Designing a nanobody against a Lokiarchaeota C_GCAxxG_C_C family protein

The surface this nanobody covers is mostly helical. One helix and the loop after it offer backbone groups for hydrogen bonding and a tyrosine to rest against, while a second helical stretch mixes charged and polar side chains with a few hydrophobic ones. This surface belongs to the target, a C_GCAxxG_C_C family protein from Candidatus Lokiarchaeota archaeon, and the binder is a 112-residue nanobody (VHH). Every structure and binding outcome here comes from computation rather than experiment.

Target sequence: MSRIEEAVSYFKGNCNCAQSVLSSYSTQYGLDRDKALKISTGFGGGMARFGRTCGAVTGAYIVIGLKYGMGINNNVEAKEKTYQVIREFSERFQKSYGSVLCKELLGCDINTPEGKVYFDQNELFEKKCLQYVKNSAEILELLL

Starting nanobody: EVQLVESGGGLVQAGGSLRLSCVASGINLSPDLTAWYRQPPGNERDWVATIFGDSTNYADSVKGRFTVSRDNAKNTLYLQMNSLEPEDTATYYCWDFIYDIWGQGTLVTVSS

Co-folded model of the target and the binder:
């Protein structure tokens, strides 16, 4: 099963988009699945349902950080590399769907009762969010 | 030589329809994600629609009026545009995810 297929499978289960992307890649970079799920929980719904950056995108930012990030060794070149890869990721996702913001991607504000009803009635979890999880994983396959 | 070529643009009255084509050469469109964008005169390039495998996604402004599809045998992406409005006037571009390339664009003008 590919990492892309794992991310999609986790999302169809009980994971949010950030959990699905992060936990599919995290163990190969030394972060166990339970910790990956905990760390990424709050990024669902565009950061706790605020409709900000999509969880599929923020989950991928964390994966990029696990591979390239600046740790305690204070490596400024690692920091700049991480920013570069994150910019490339974000540009590719933006080109695929016209935005990285969950509210814009969904066309509703899931932090309102009306938005939640719209989200559920139009099956946006499976019809839109699933695509975003899959595309995020595909971009990671191109960049990592 | 890797190239995307859009065609099918032209002048059409409001309420009319057009079908745009994007023919790929040097690459194969069928495996993955391809998108349509448009650039209205004097404005930025705006996302219109994406096809990804069997899944499609549309900007709110075109949902229900535009349909994206792909013909793998002809290596061609299509945009069927119905119920056109003057606000749809733009140069339309296709974009390939894998190679990160754009076509040259095809102009659509919708008259009132």
């Amino acid at each position: 099963m590919s990492r892309i297929e794992e991310a999609v499978s986790y999302f169809k289960g009980n994971c949010n988009c950030a959990q699905s992307v992060l936990s599919s890649y995290s163990t190969q970079y030394g972060l166990d699945r339970d910790k990956a799920l905990k760390i990424s929980t709050g990024f669902g719904g565009g950061m706790a349902r605020f409709g900000r950056t999509c969880g599929a995108v923020t989950g991928a930012y964390i994966v990029i950080g696990l591979k390239y990030g600046m740790g305690i060794n204070n490596n400024v070149e690692a920091k700049e590399k991480t920013y570069q890869v994150i910019r490339e990721f974000s540009e590719r996702f933006q080109k695929s769907y016209g935005s990285v913001l969950c509210k814009e991607l969904l066309g509703c504000d899931i932090n309102t009762p009306e938005g939640k009803v719209y989200f559920d009635q139009n099956e946006l979890f499976e019809k839109k969010c699933l695509q975003y999880v899959k595309n995020s994983a595909e971009i990671l396959e191109l960049l990592l | 030589e890797v190239q995307l070529v859009e065609s099918g643009g032209g002048l059409v009255q409001a309420g009319g329809s057009l079908r745009l084509s994007c023919v790929a050469s040097g690459i194969n469109l069928s495996p993955d994600l391809t998108a349509w964008y448009r650039q209205p005169p004097g404005n930025e390039r705006d996302w219109v629609a994406t096809i990804f495998g069997d899944s499609t996604n549309y900007a709110d402004s075109v949902k229900g009026r535009f349909t994206v599809s792909r013909d793998n045998a002809k290596n061609t992406l299509y945009l069927q545009m119905n119920s056109l409005e003057p606000e749809d006037t733009a140069t339309y571009y296709c974009w390939d995810f894998i190679y990160d390339i754009w076509g040259q664009g095809t102009l659509v003008t919708v008259s009132s």

Residues are numbered sequentially along each chain, not by an antibody scheme. In the starting model, all three binding loops (CDR1, CDR2 and CDR3) and part of the framework meet the target. The binder's Leu33, Tyr37, Trp47, Thr50, Asn57, Trp95, Asp100 and Trp102 gather along the target segment from Arg92 to Gly98. Binder Phe52 and Ser55 lie against the second stretch, between target Gln131 and Glu138, and binder Phe97 reaches both regions.

A script chooses the swaps. Each variant is made from the current lead, meaning the best design so far, and is compared with it. The starting nanobody is the first lead, and swaps carry forward only when their variant takes over.

1. F52S — predicted effect: strongly unfavorable for binding. In the current lead, the CDR2 residue Phe52 lays its ring against target Lys134, Asn135 and Glu138. Even charged side chains have carbon-rich stems that a ring can cover. Serine is too short to span that patch, and the variant has no reliable modelled placement on the target. Lost packing is a reasonable inference, and the swap is not kept.

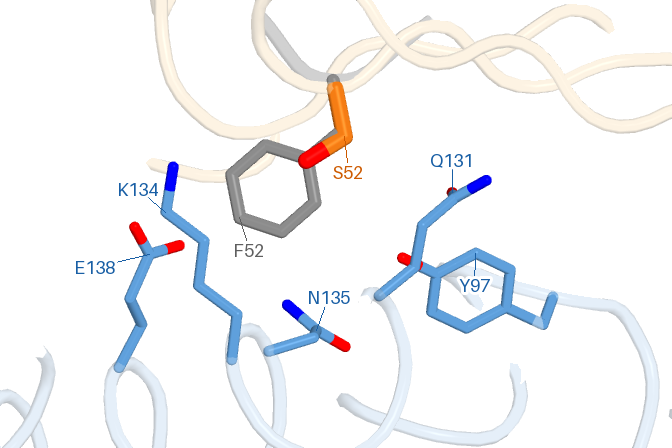
F52S laid onto the earlier design's pose near target Lys134, Asn135 and Glu138, with the old side chain gray, the new one orange and target residues blue. Throughout, dashed lines are the polar contacts of just the one model drawn; only those that persist from model to model count as bonds in the text.

2. Following F97H, this binder is predicted to bind the target far less tightly. Binder Phe97, in CDR3, hydrogen-bonds through its backbone to target Arg92 and nestles against Arg92, Glu138, Ile139 and Leu142. Histidine keeps a ring but is smaller and more polar, probably a poor match for the hydrophobic isoleucine and leucine. Its own contacts are uncertain because no dependable pose emerges. Phe97 stays.

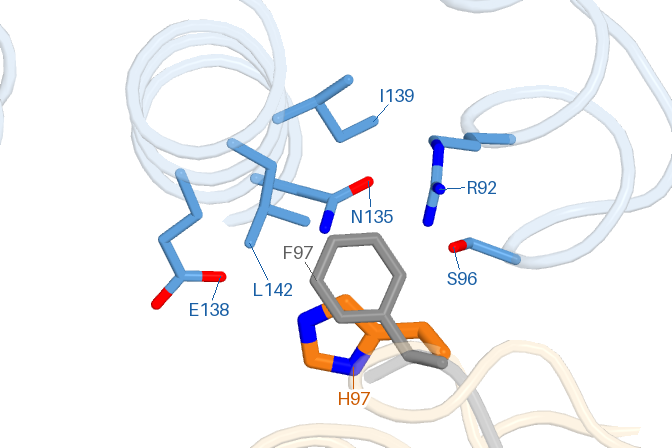
F97H with target Arg92, Glu138, Ile139 and Leu142.

3. Versus the current lead, the I98L variant is predicted to be the weaker binder. Ile98 of CDR3 only grazes target Arg92, and the leucine version cannot be placed with confidence. The two side chains differ in branching, which might affect the loop's shape, but the contacts do not explain the result. The swap is dropped.

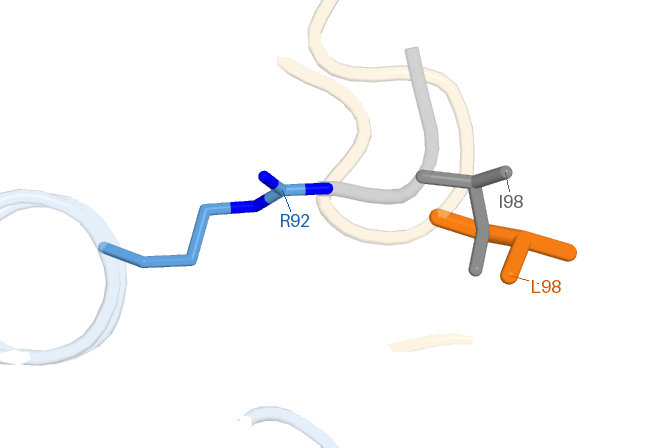
I98L beside target Arg92.

4. D32R + T50M + T56L — computed effect: strongly unfavorable for binding. Binder Asp32 sits near the like-charged target Glu138, so arginine looks helpful on paper. Binder Thr50, however, hydrogen-bonds to the backbone of target Ser96 and leans on Tyr97, and methionine has no hydroxyl to offer. Binder Thr56 only brushes target Gln131. The variant has no trustworthy pose and the swaps arrive together, so none can be singled out. All are discarded.

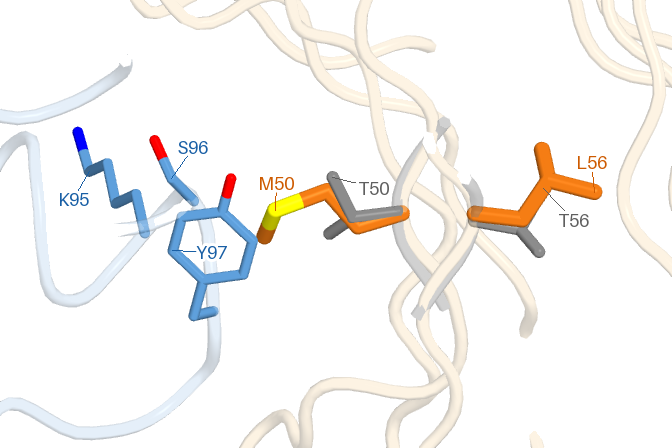
T50M + T56L laid onto the earlier design's pose, with target Lys95, Ser96 and Tyr97.

5. Following L33Y, the nanobody is expected to hold the target much less tightly. Leu33, in CDR1, fits against target Ser96 and Tyr97. Tyrosine brings a larger, rigid ring that may not fit the same space, although the modelled complex is too uncertain to show this. The lead is unchanged.

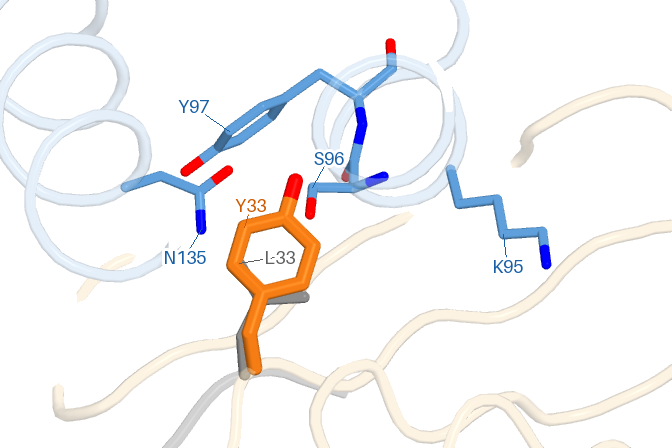
L33Y overlaid on the earlier design's pose, with target Lys95, Ser96, Tyr97 and Asn135.

6. Versus the current lead, the F52L variant is modelled as much the weaker binder. Leucine preserves the hydrophobic character of binder Phe52, yet yields no convincing arrangement with the target. In this version of CDR2, covering target Lys134, Asn135 and Glu138 seems to take the reach or flat face of the ring. The swap is set aside.

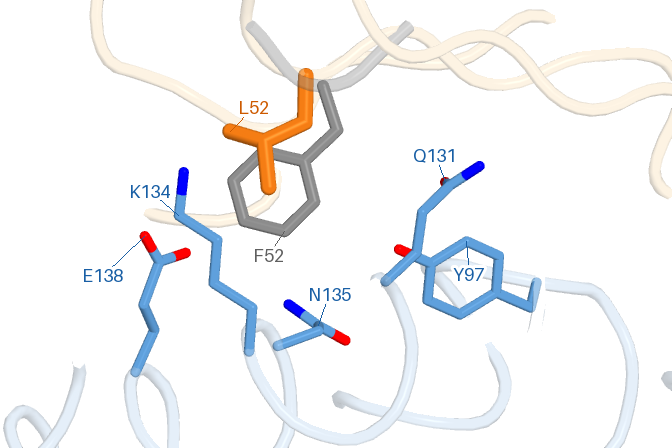
F52L laid onto the earlier design's pose, with target Lys134, Asn135 and Glu138.

7. L33A — predicted effect: strongly unfavorable for binding. Alanine trims binder Leu33 to a methyl group, which would probably leave a gap beside target Ser96 and Tyr97. No firm pose is available to confirm that. A smaller side chain thus fares badly just as a larger one does, and Leu33 remains.

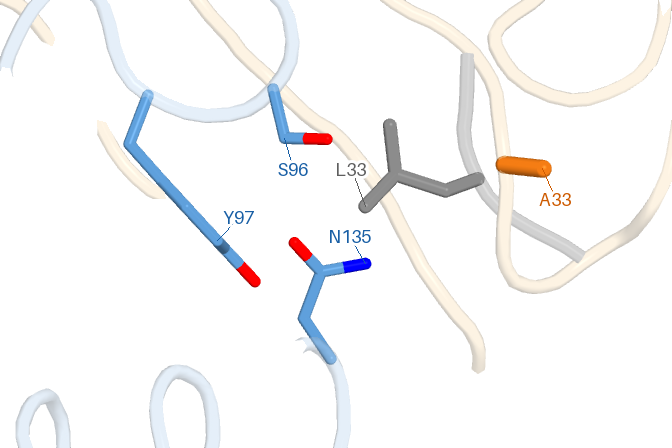
L33A superimposed on the earlier design's pose, with target Ser96, Tyr97 and Asn135.

8. Following L33E, this binder is computed to bind far less tightly. Glutamate would put a charge where binder Leu33 meets target Ser96 and Tyr97, and taking a charge out of water is costly without a partner. That explanation is an inference, since the variant's position on the target is unresolved. It is not kept.

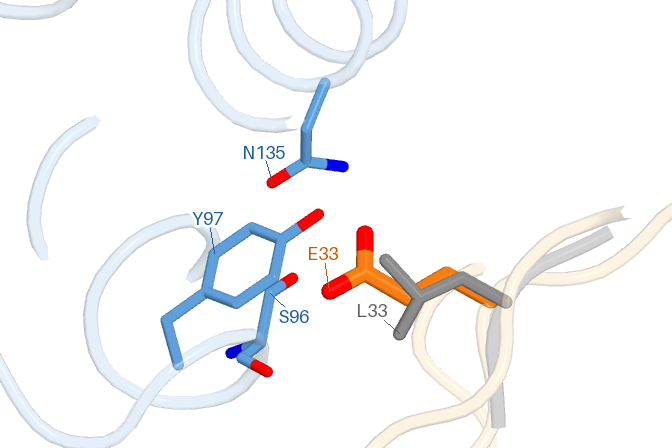
L33E laid onto the earlier design's pose, with target Ser96, Tyr97 and Asn135.

9. Versus the current lead, the L33I variant is expected to be a far weaker binder. Isoleucine matches leucine in size and is similarly hydrophobic, but it branches closer to the backbone. Even this change leaves no reliable pose. Taken with the other swaps at binder position 33, it suggests that the fit against target Ser96 and Tyr97 depends on leucine's particular shape. The lead stands.

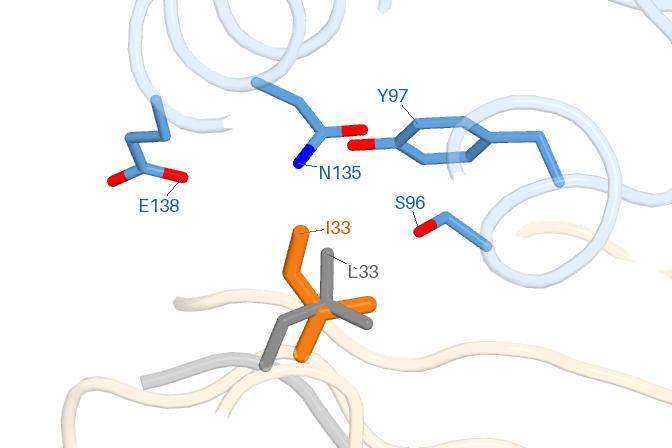
L33I with target Ser96, Tyr97, Asn135 and Glu138.

10. L33N + T50F + N57Y — modelled effect: strongly unfavorable for binding. All three binder positions touch target Tyr97 in the lead. The swaps make position 33 polar, remove the Thr50 hydroxyl and add two bulky rings. Crowding is plausible, but the complex is too uncertain to inspect, and the loss cannot be divided among the swaps. None carries forward.

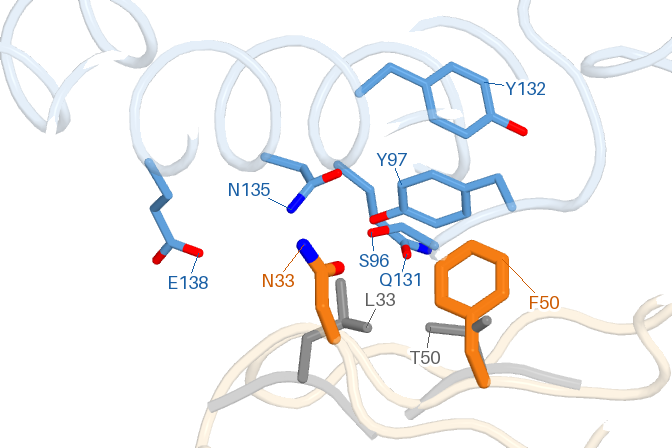
L33N + T50F laid onto the earlier design's pose, with target Ser96, Tyr97, Tyr132 and Asn135.

11. Following F52S + S55G + N57I, this binder is predicted to bind the target far more tightly. Where binder Asn57 meets only target Tyr97, Ile57 lies against Tyr97, Lys128, Gln131 and Tyr132. A hydrophobic side chain plausibly suits those rings and side-chain stems. Binder Ser52 and Gly55 only skim target Gln131, but the unchanged binder Asp54 now rests on Gln131 and forms a salt bridge with target Lys134.

F52S alone is a large predicted loss, so its effect appears to depend on its neighbors. Perhaps the smaller residue and the flexible glycine let CDR2 settle differently, though this variant isolates no single swap. It becomes the current lead, with all three swaps carried forward.

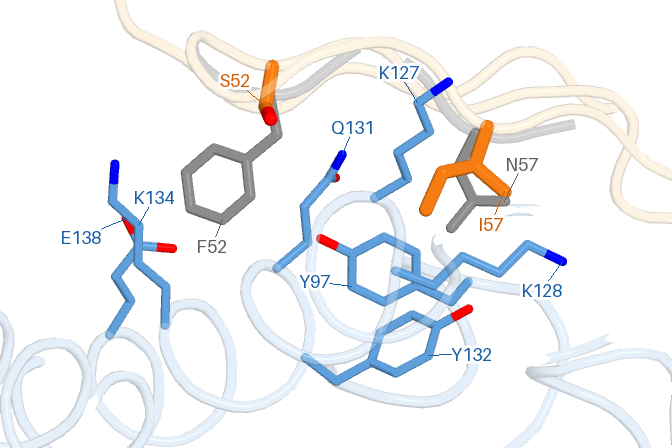
N57I + F52S with target Tyr97, Lys128, Gln131, Tyr132 and Lys134.

12. Versus the current lead, the T34M variant is computed to be the stronger binder. Neither threonine nor methionine at this CDR1 position makes a lasting contact with the target, so the contacts do not explain the gain. Methionine might improve the nanobody's own packing next to Leu33, but that is conjecture. Met34 joins the lead.

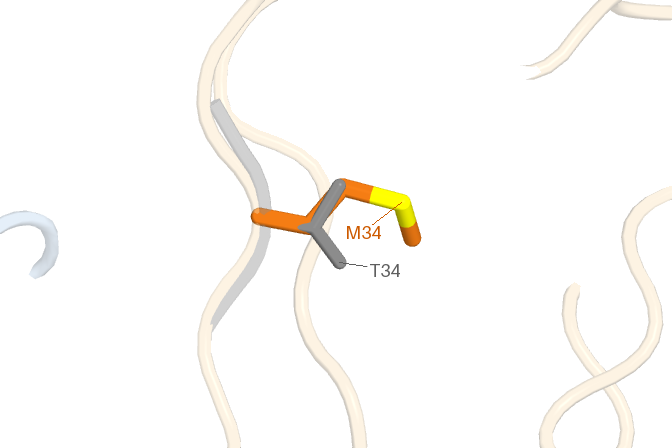
T34M, with no target residue near enough to be drawn.

13. I98K — predicted effect: favorable for binding. Binder Lys98, like the isoleucine before it, has only glancing contact with target Arg92. Elsewhere, binder Lys63 no longer sits close to the like-charged target Lys128. That could ease repulsion, although its link to a CDR3 swap is unclear. Lysine may also suit a position at the edge of the interface. This variant becomes the current lead.

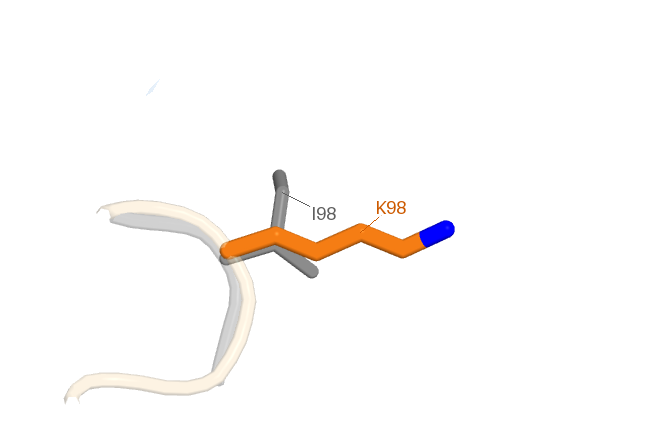
I98K, with no target residue within drawing range.

14. Following F97D, the nanobody is expected to bind much less tightly. Binder Asp97 keeps the backbone hydrogen bond to target Arg92 and adds a salt bridge to it, but gives up the ring's packing against Arg92, Glu138, Ile139 and Leu142. Target Arg92 also loses its contact with binder Trp95 and the salt bridge it has with binder Asp100 in the lead. The lead's hydrogen bond from binder Ser52 to target Gln131 disappears too. The new charge pair apparently cannot repay these losses, and Phe97 stays.

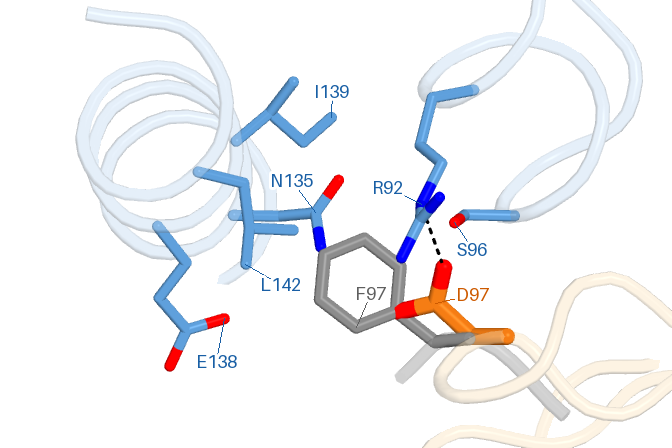
F97D with target Arg92, Glu138, Ile139 and Leu142.

15. Versus the current lead, the K98Y variant is predicted to be the weaker binder. Binder Tyr98 gains packing against target Leu142, whereas lysine scarcely reaches target Arg92. The contacts therefore do not account for the decline, a reminder that an added contact need not improve a design. Lys98 is retained.

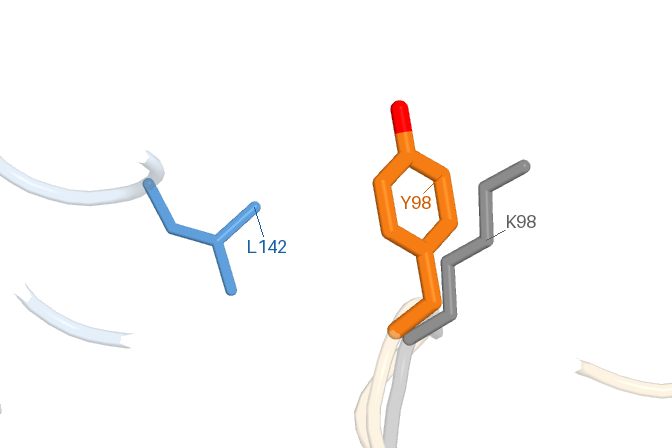
K98Y beside target Leu142.

16. I57N — computed effect: unfavorable for binding. Restoring the original asparagine keeps the contact with target Tyr97 but loses those with Lys128, Gln131 and Tyr132. The hydrogen bonds from binder Ser52 and the Asp54 backbone to target Gln131 also vanish. This reversal isolates Ile57 as a contributor in the remodelled CDR2, probably through both its own packing and support for its neighbors. Ile57 stays.

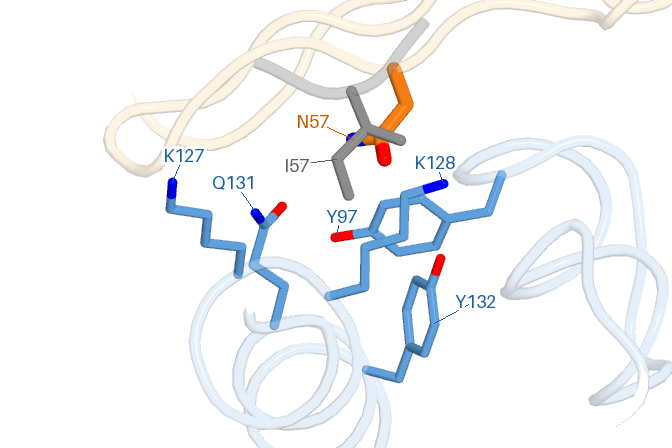
I57N with target Tyr97, Lys128, Gln131 and Tyr132.

17. Following T50Y + I57E + K98Y, this binder is modelled to bind far less tightly. A large ring replaces binder Thr50 beside the backbone of target Ser96, and a charge replaces binder Ile57 beside target Tyr97 and Tyr132. Either could disrupt the fit, and K98Y is already a predicted loss alone. With no credible pose, their shares remain unknown. The lead is unchanged.

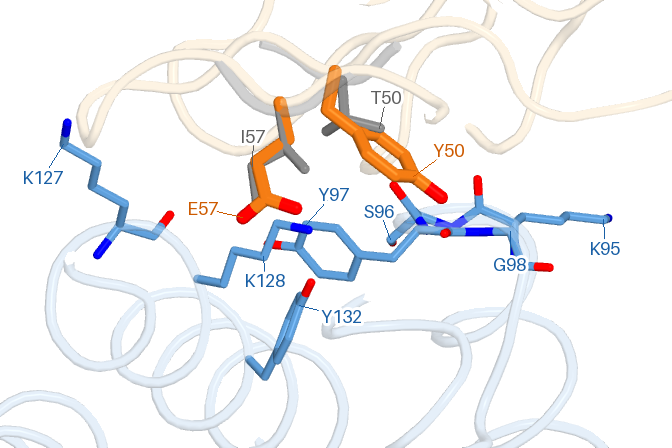
I57E + T50Y laid onto the earlier design's pose, with target Ser96, Tyr97, Lys128 and Tyr132.

18. Versus the current lead, the T50Y + T56H + I57Q variant is expected to be much the weaker binder. It again pairs bulk at binder position 50 with polarity at 57, and also alters binder Thr56, which hardly meets target Gln131. Losing the hydrogen bond to target Ser96 and the packing around target Tyr97 could explain the result, but the variant cannot be placed reliably and no swap is isolated. It is not kept.

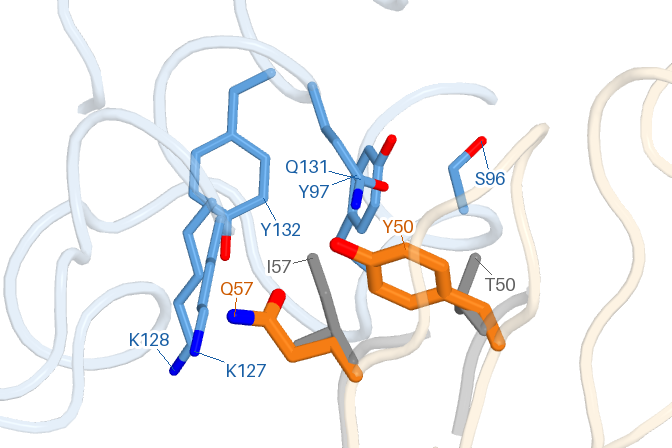
I57Q + T50Y overlaid on the earlier design's pose, with target Ser96, Tyr97, Gln131 and Tyr132.

The best design overall is variant 13, which carries T34M + F52S + S55G + N57I + I98K. It is predicted to bind far better than the starting nanobody, and its interface is modelled with confidence.

Final nanobody: EVQLVESGGGLVQAGGSLRLSCVASGINLSPDLMAWYRQPPGNERDWVATISGDGTIYADSVKGRFTVSRDNAKNTLYLQMNSLEPEDTATYYCWDFKYDIWGQGTLVTVSS

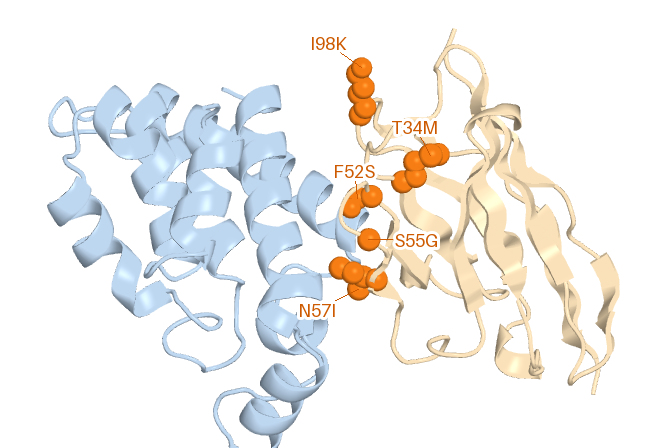
The whole final complex, with the target pale blue, the binder pale orange and the side chains that differ from the start as orange spheres.

Against this target, the predictions favor a close fit along the segment from Arg92 to Gly98. Binder position 33 prefers leucine against target Ser96 and Tyr97, over larger, smaller, charged or differently branched alternatives. Binder position 97 prefers a hydrophobic aromatic ring against target Arg92, Glu138, Ile139 and Leu142. The small, hydroxyl-bearing binder Thr50 looks worth keeping, although it is only ever replaced alongside other swaps. Binder Tyr37, Trp47, Trp95, Asp100 and Trp102 add packing, hydrogen bonds and salt bridges in the model, but no variant tests them.

In CDR2, the predictions favor a hydrophobic Ile57 against target Tyr97 and Tyr132, accompanied by small residues at binder positions 52 and 55. In that setting, binder Ser52 and Asp54 hydrogen-bond to target Gln131, and Asp54 pairs with target Lys134. Binder Met34 and Lys98 are also favored, for reasons their direct contacts do not reveal. The binder changes to avoid, by these predictions, are reshaping Leu33, putting polar side chains at 57 or 97, and shrinking Phe52 without the accompanying CDR2 swaps.